Student: The target is elongation factor P from the Patescibacteria group, with this sequence: MLSYSELKKGAIITINDQPYEIVEAQNTFKGRGHSYLQMKLKNLINGTVISKTAQPRDSFEEGEIEKQEATFIYNNKGKYVFSEKENPAKRFELEGSLIGDASKFLKAGETVTTVIFKDKIINIIVPIKVNLKVTEVPPGVKGDRAQSGNKSVTIETGVKINVPLFIKEGDIIEINTESGEYVRRINE

The starting design is a 64-residue minibinder: DRLVEEVLSMSDEQLRAYVRRLARNEEAMYAAFRRLREARERSPRGRRAYRRFNRAYFAWKAEQ

In silico complex, binder last:
Amino acid sequence: MLSYSELKKGAIITINDQPYEIVEAQNTFKGRGHSYLQMKLKNLINGTVISKTAQPRDSFEEGEIEKQEATFIYNNKGKYVFSEKENPAKRFELEGSLIGDASKFLKAGETVTTVIFKDKIINIIVPIKVNLKVTEVPPGVKGDRAQSGNKSVTIETGVKINVPLFIKEGDIIEINTESGEYVRRINE
Amino acid sequence: DRLVEEVLSMSDEQLRAYVRRLARNEEAMYAAFRRLREARERSPRGRRAYRRFNRAYFAWKAEQ
């Protein structure tokens, strides 16, 4: 059980059997010696942020979260298979819908963070930035023509994304996996 | 074990600094994880130390 004084940024609590991380906690003094704690809580299973108020007499069940690393192996019809880095013989799978849109940017060998609650893997976290190779570009004029705008290209995971017109087949590009957007070209 | 007690004696700030120093040597980092993972299975104190270390590591990693 976490007491009121233990409710600080980074603490993890359990509400309705779901783990939440306190991402903000602000004391609000309301005259006459009364105070309360306004918190923003991130659900560690689905990423949803909610607001909750705590009073000095409140206590919360501690959320027992552990994190580990895993390697993405392959995707088979929306089922994403991973191998645990600390125990490579152990594999697990998650539905792409649980992971979210960021799953579209996973390539074989990518390291992800696993989220473990009550000894069960409840989700994974895709790195916010990944480097992926452009495999197909639309036909067009190559050379010295400078053009503003974007074009749709295919990356090595099979997904199409919009990139600047100067991007060529074989380029390695940095992608923000949360927005799904091109960040920059990698020159190495 | 000595690592368990060391981890539990550190403040959160001290533990973050400890993790940064270990991050300079990947082998030392994974060795610490293995020792604390084994301690996790042996005692409630070992479990608490592992959880604290785990949290500090992934907080550091998120900053990279």
């Amino acid at each position: 059980m976490l007491s009121y004084s233990e409710l600080k940024k980074g603490a993890i609590i359990t509400i309705n059997d779901q783990p939440y991380e306190i991402v903000e906690a602000q004391n609000t003094f309301k005259g006459r010696g009364h105070s309360y704690l306004q918190m923003k809580l991130k659900n560690l299973i689905n990423g949803t942020v909610i607001s909750k108020t705590a009073q000095p007499r409140d206590s919360f069940e501690e959320g027992e979260i552990e994190k580990q690393e895993a390697t993405f192996i392959y995707n088979n019809k929306g089922k994403y298979v991973f191998s645990e880095k600390e125990n490579p013989a152990k594999r697990f799978e998650l539905e792409g819908s649980l992971i979210g849109d960021a799953s579209k940017f996973l390539k074989a060998g990518e390291t992800v963070t696993t989220v473990i609650f009550k000894d069960k893997i409840i989700n994974i976290i895709v790195p916010i930035k990944v480097n992926l190779k452009v495999t197909e570009v639309p036909p067009g004029v190559k050379g010295d023509r400078a053009q503003s705008g974007n074009k749709s290209v295919t990356i090595e995971t099979g997904v199409k994304i919009n990139v600047p017109l100067f991007i060529k087949e074989g380029d390695i590009i940095e992608i923000n996996t949360e927005s799904g957007e091109y960040v920059r070209r990698i020159n190495e | 074990d000595r690592l368990v007690e060391e981890v539990l004696s550190m403040s959160d700030e001290q533990l973050r600094a400890y993790v940064r120093r270990l991050a300079r040597n990947e082998e030392a980092m994974y060795a610490a994880f293995r020792r604390l993972r084994e301690a996790r299975e042996r005692s409630p104190r070992g479990r608490r130390a592992y959880r604290r270390f785990n949290r500090a590591y992934f907080a550091w990693k998120a900053e990279q």

How does it sit on the target?

Tutor: The helical binder has no reliably predicted placement. All structures here are models, and calculation rather than measurement decides whether a substitution strengthens, weakens or maintains binding.

Student: What does F58E do, in the binder's fourth helix?

Tutor: The calculation disfavors it. An aromatic ring gives way to a negative charge, but with neither version docked reliably, no contact explains the drop.

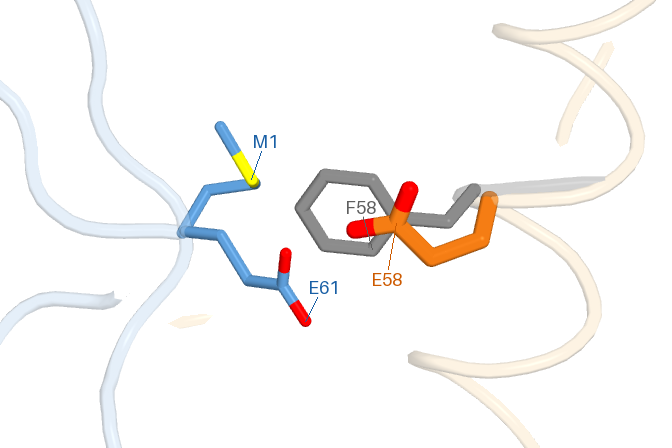
F58E near target M1 and E61, with the old binder laid onto the new pose; the old side chain is gray, the new one orange and target residues blue. Throughout, dashed lines are the polar contacts of just the one model drawn; a bond that most other predictions lack is treated as absent in the text.

Student: And A62V, farther along that helix?

Tutor: The rank is essentially unchanged. Valine adds nonpolar bulk, but the placement stays uncertain, and we keep the starting design.

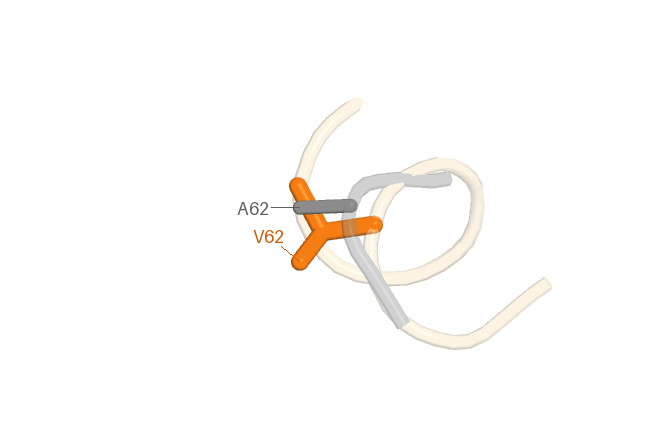
A62V, with no target residue near enough to draw.

Student: What about F58M?

Tutor: This mutant ranks lower. Methionine is hydrophobic but flexible and has no ring; there is still no dependable interface to inspect.

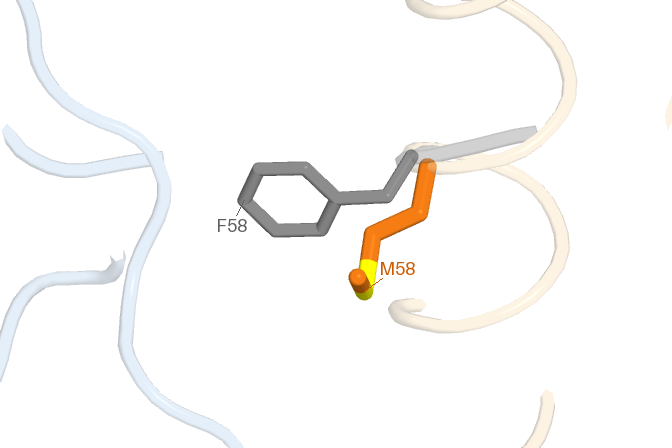
F58M, with the old binder laid onto the new pose and no target residue near enough to draw.

Student: How does F58L compare with the start?

Tutor: It is disfavored too, and its placement is unresolved. Since leucine is also nonpolar, hydrophobicity alone seems insufficient at this position.

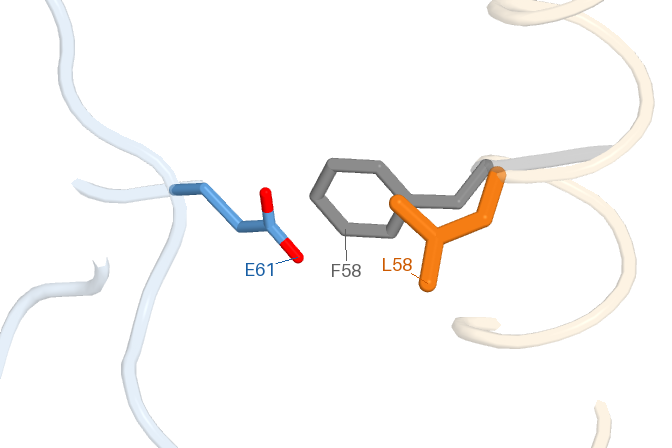
F58L near target E61, with the old binder laid onto the new pose.

Student: What happens with R37E, in the third helix?

Tutor: It ranks about level. Reversing the charge produces no trustworthy pose, so the starting design remains the incumbent.

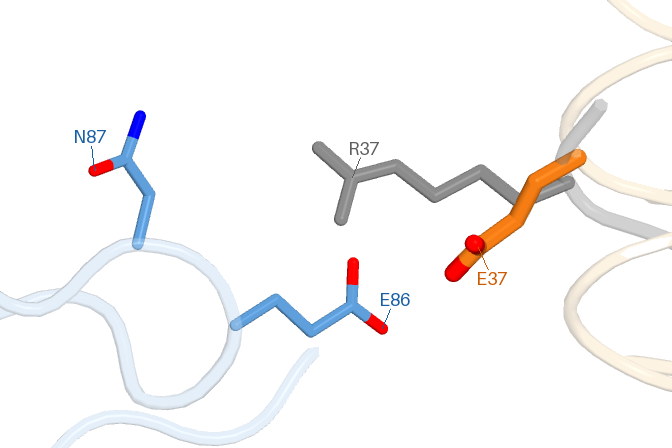
R37E with target E86 and N87.

Student: And R51F, in the fourth helix?

Tutor: The calculation favors it by a wide margin. The binder now has a credible pose, with F51 resting against target E64, I65 and E66, where a loop runs into a strand.

Student: Why would a ring suit a stretch with glutamates?

Tutor: Their charges sit at their tips. The carbon stems, together with the isoleucine, offer nonpolar surface that a rigid ring probably covers better than a flexible arginine. R51F is carried forward.

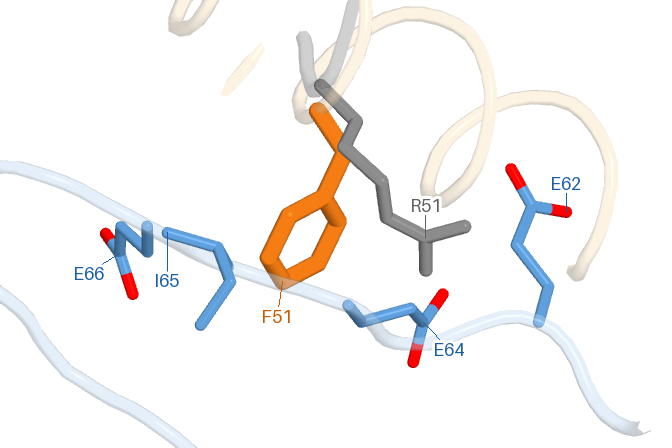
R51F with target E62, E64, I65 and E66.

Student: What does R55N do, a helical turn away?

Tutor: It ranks below the incumbent. R55 hydrogen-bonds to the backbone of target G10, while the shorter asparagine finds no lasting partner. Binder R40 gains a salt bridge to target D119, apparently too little to compensate. We keep R55.

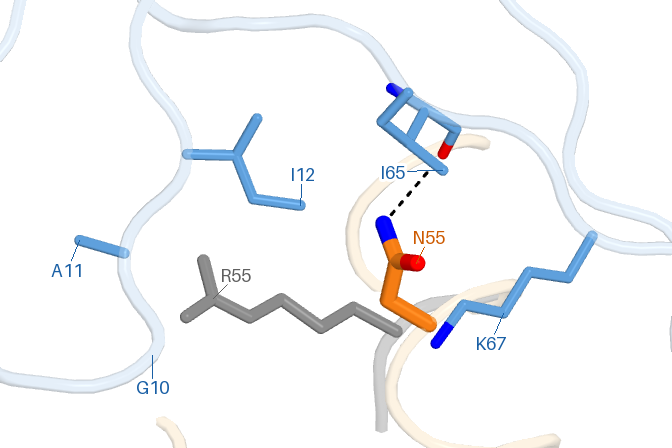
R55N with target G10, A11, I12, I65 and K67.

Student: What about R20E, in the second helix?

Tutor: That mutant is favored and becomes the incumbent, carrying R51F and R20E. Neither arginine nor glutamate here makes a persistent target contact, although binder Y30 now leans on target E86. The effect may be indirect, through charge balance or helix arrangement; the contacts do not settle it.

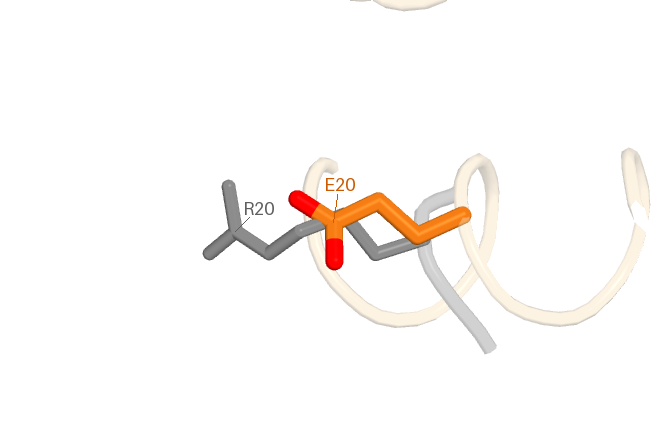
R20E, with no target residue near enough to draw.

Student: How does F58L fare in this background?

Tutor: It ranks far lower. In the incumbent, F58 lies across target strand residues K67, Q68, E69 and T113. With leucine, the binder's placement becomes unreliable. A broad, flat ring plausibly covers the carbon portions of these polar residues in a way that a branched side chain cannot.

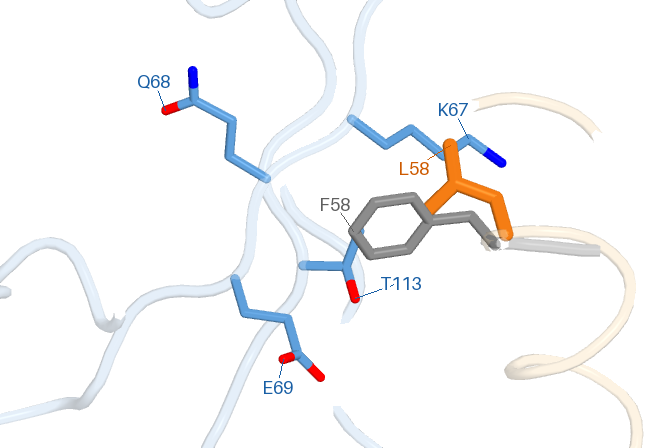
F58L laid onto the earlier design's pose, with target K67, Q68, E69 and T113.

Student: What if R55N, A59D and A62V come together?

Tutor: The combination ranks higher, and all three are carried forward. The pose shifts. R55 only grazed target E62 in the previous incumbent, whereas N55 hydrogen-bonds to the backbone of target I65. Neither alanine had a lasting contact. Now D59 forms a salt bridge with target K67, and V62 nestles against target T113, I125 and I128, its backbone hydrogen-bonding to that of I128.

Binder E63 also settles against I128. In exchange, binder Y30 and R37 let go of target E86, and binder K61 stops packing against target E69.

Student: Which substitution deserves the credit?

Tutor: We cannot separate them. Aspartate complements lysine, and valine suits a patch of isoleucines, but in earlier backgrounds R55N alone was disfavored and A62V alone made little difference. Their value seems to depend on the surrounding sequence and pose.

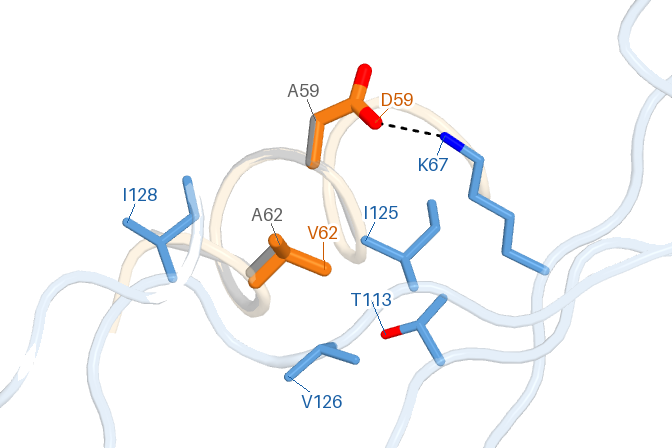
A62V and A59D with target K67, T113, I125, V126 and I128, the old binder laid onto the new pose.

Student: What does F58H do?

Tutor: It is disfavored, so F58 stays. Histidine keeps the packing against target K67, Q68, E69 and T113 and adds a hydrogen bond to the K67 backbone, while binder N55 gains packing against K67. These contacts do not explain the decline. Perhaps the smaller, more polar ring covers the patch less well or costs more to withdraw from water.

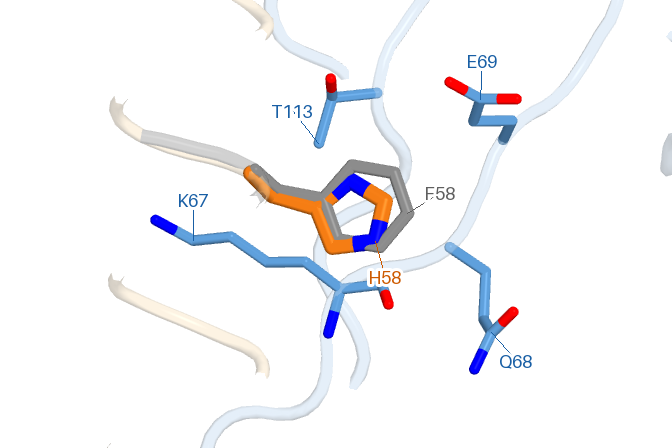
F58H with target K67, Q68, E69 and T113.

Student: And R40L, F51T and K61L together?

Tutor: That mutant falls far down the ranking and has no dependable pose. In the incumbent, R40 in the third helix forms a salt bridge with target E66, K61 forms one with target E69, and F51 covers target E64 through E66. Leucines cannot pair with those charges, and threonine offers much less surface than a ring. Any of these losses could matter.

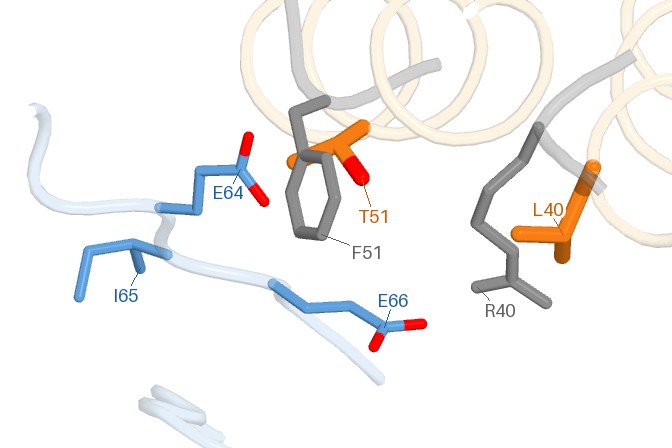
F51T and R40L with target E64, I65 and E66.

Student: What about Y50S, in the fourth helix?

Tutor: The calculation strongly disfavors it. Y50 both packs against target E66 and hydrogen-bonds to it. Serine keeps a hydroxyl but makes no stable contact, presumably for lack of reach and surface.

The pose also shifts. Binder R47 loses its packing on target E64, N55 its bond to the I65 backbone, and D59 its bridge to K67. Binder Y30 gains a hydrogen bond to target E69, and R37 a salt bridge to target E86, yet the incumbent stays ahead. The tyrosine appears to help hold the whole helix in register.

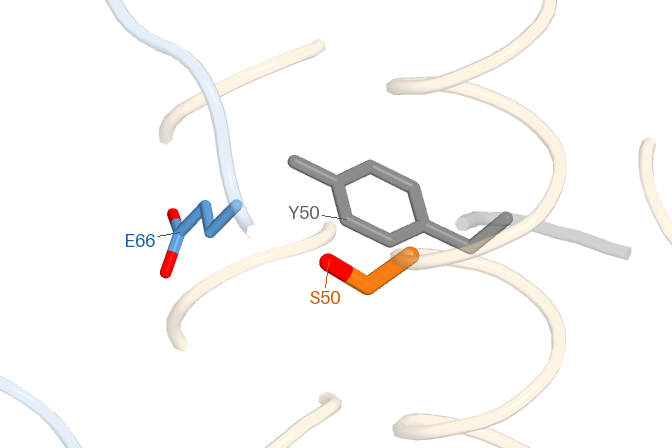
Y50S with target E66.

Student: How do F51R, N55R and F58R fare together?

Tutor: They rank much lower, and the pose becomes uncertain. The mutant gives up both phenylalanine rings along target E64 to E69, as well as the asparagine that bonds to the I65 backbone. Positive charge near glutamates is evidently not enough, though the individual costs cannot be separated.

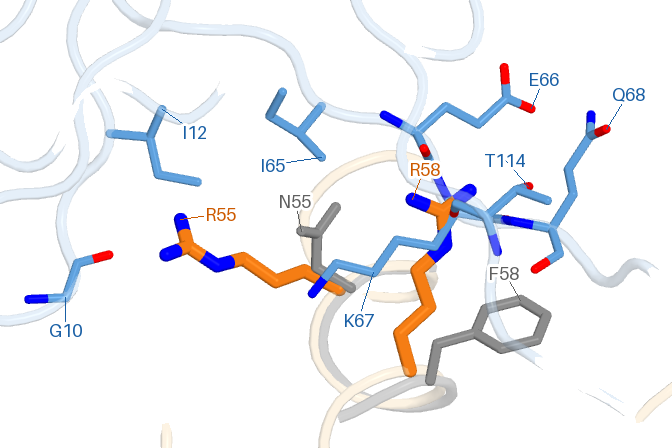
F58R and N55R laid onto the earlier design's pose, with target residues including G10, I65, E66, K67 and Q68.

Student: And F58M on the present incumbent?

Tutor: It is heavily disfavored. The ring's packing on target K67, Q68, E69 and T113 gives way to an unresolved placement. As with leucine, a nonpolar side chain without that flat shape seems a poor substitute.

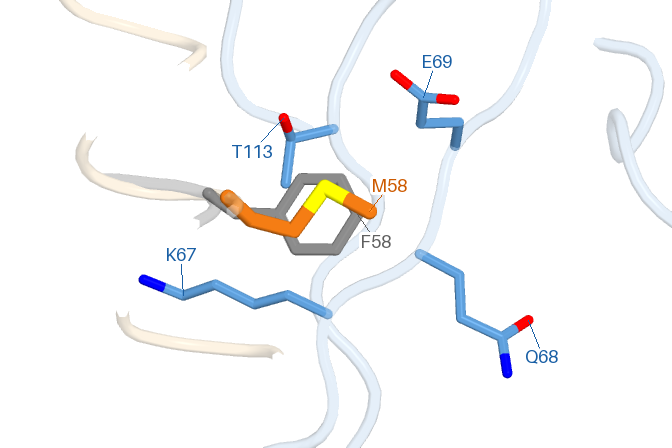
F58M with target K67, Q68, E69 and T113.

Student: What about Y50R, F58R and D59S?

Tutor: This mutant ranks far below the incumbent, with no reliable docking. It removes the tyrosine on target E66, the ring over K67 to E69, and the charge pairing with K67. Other mutants suggest that losing either ring is costly, but nothing isolates D59S.

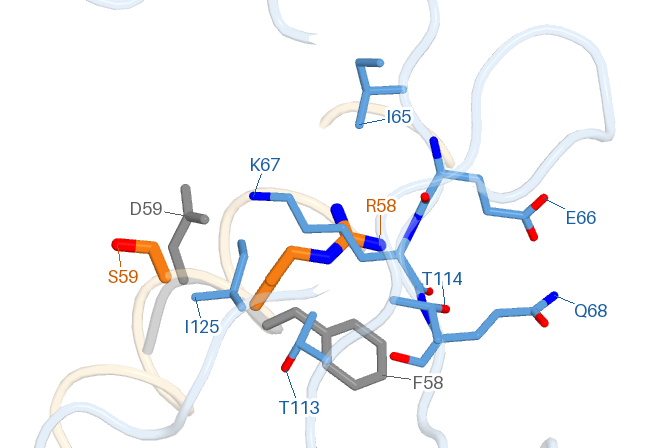
F58R and D59S laid onto the earlier design's pose, with target residues including E66, K67, Q68, T113 and I125.

Student: Which design is best overall?

Tutor: The one carrying R20E, R51F, R55N, A59D and A62V. It ranks far above the start and has a confidently predicted interface. Its sequence is: DRLVEEVLSMSDEQLRAYVERLARNEEAMYAAFRRLREARERSPRGRRAYFRFNNAYFDWKVEQ

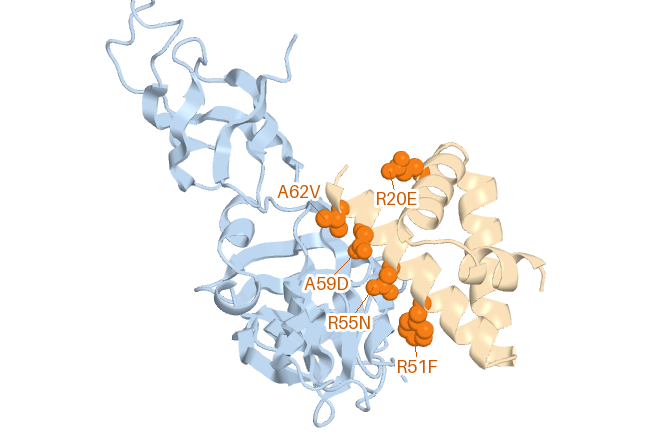
The final complex, with the target pale blue, the binder pale orange and side chains that differ from the start as orange spheres.

Student: So what does this target want from a binder?

Tutor: The predictions favor a helix lying along target E64 to E69 and reaching the patch of T113, I125 and I128. Aromatic side chains appear to carry the interface: tyrosine at binder position 50 to cover and hydrogen-bond to E66, phenylalanine at 51 against E64 to E66, and phenylalanine at 58 across K67 to E69 and T113.

Around them, with less individual evidence, binder N54 and N55 hydrogen-bond to the target backbone at K67 and I65, while V62 and E63 pack at the I128 end. Complementary charges complete the fit: binder R40 with target E66, R47 with E64, K61 with E69, and D59 with K67. Away from the interface, glutamate is favored over arginine at binder position 20, for unclear reasons.

The predictions argue against shrinking Y50, exchanging the rings for arginines, or replacing F58, even with another hydrophobic residue or a histidine that adds a hydrogen bond. They favor broad aromatic packing flanked by well-placed polar partners.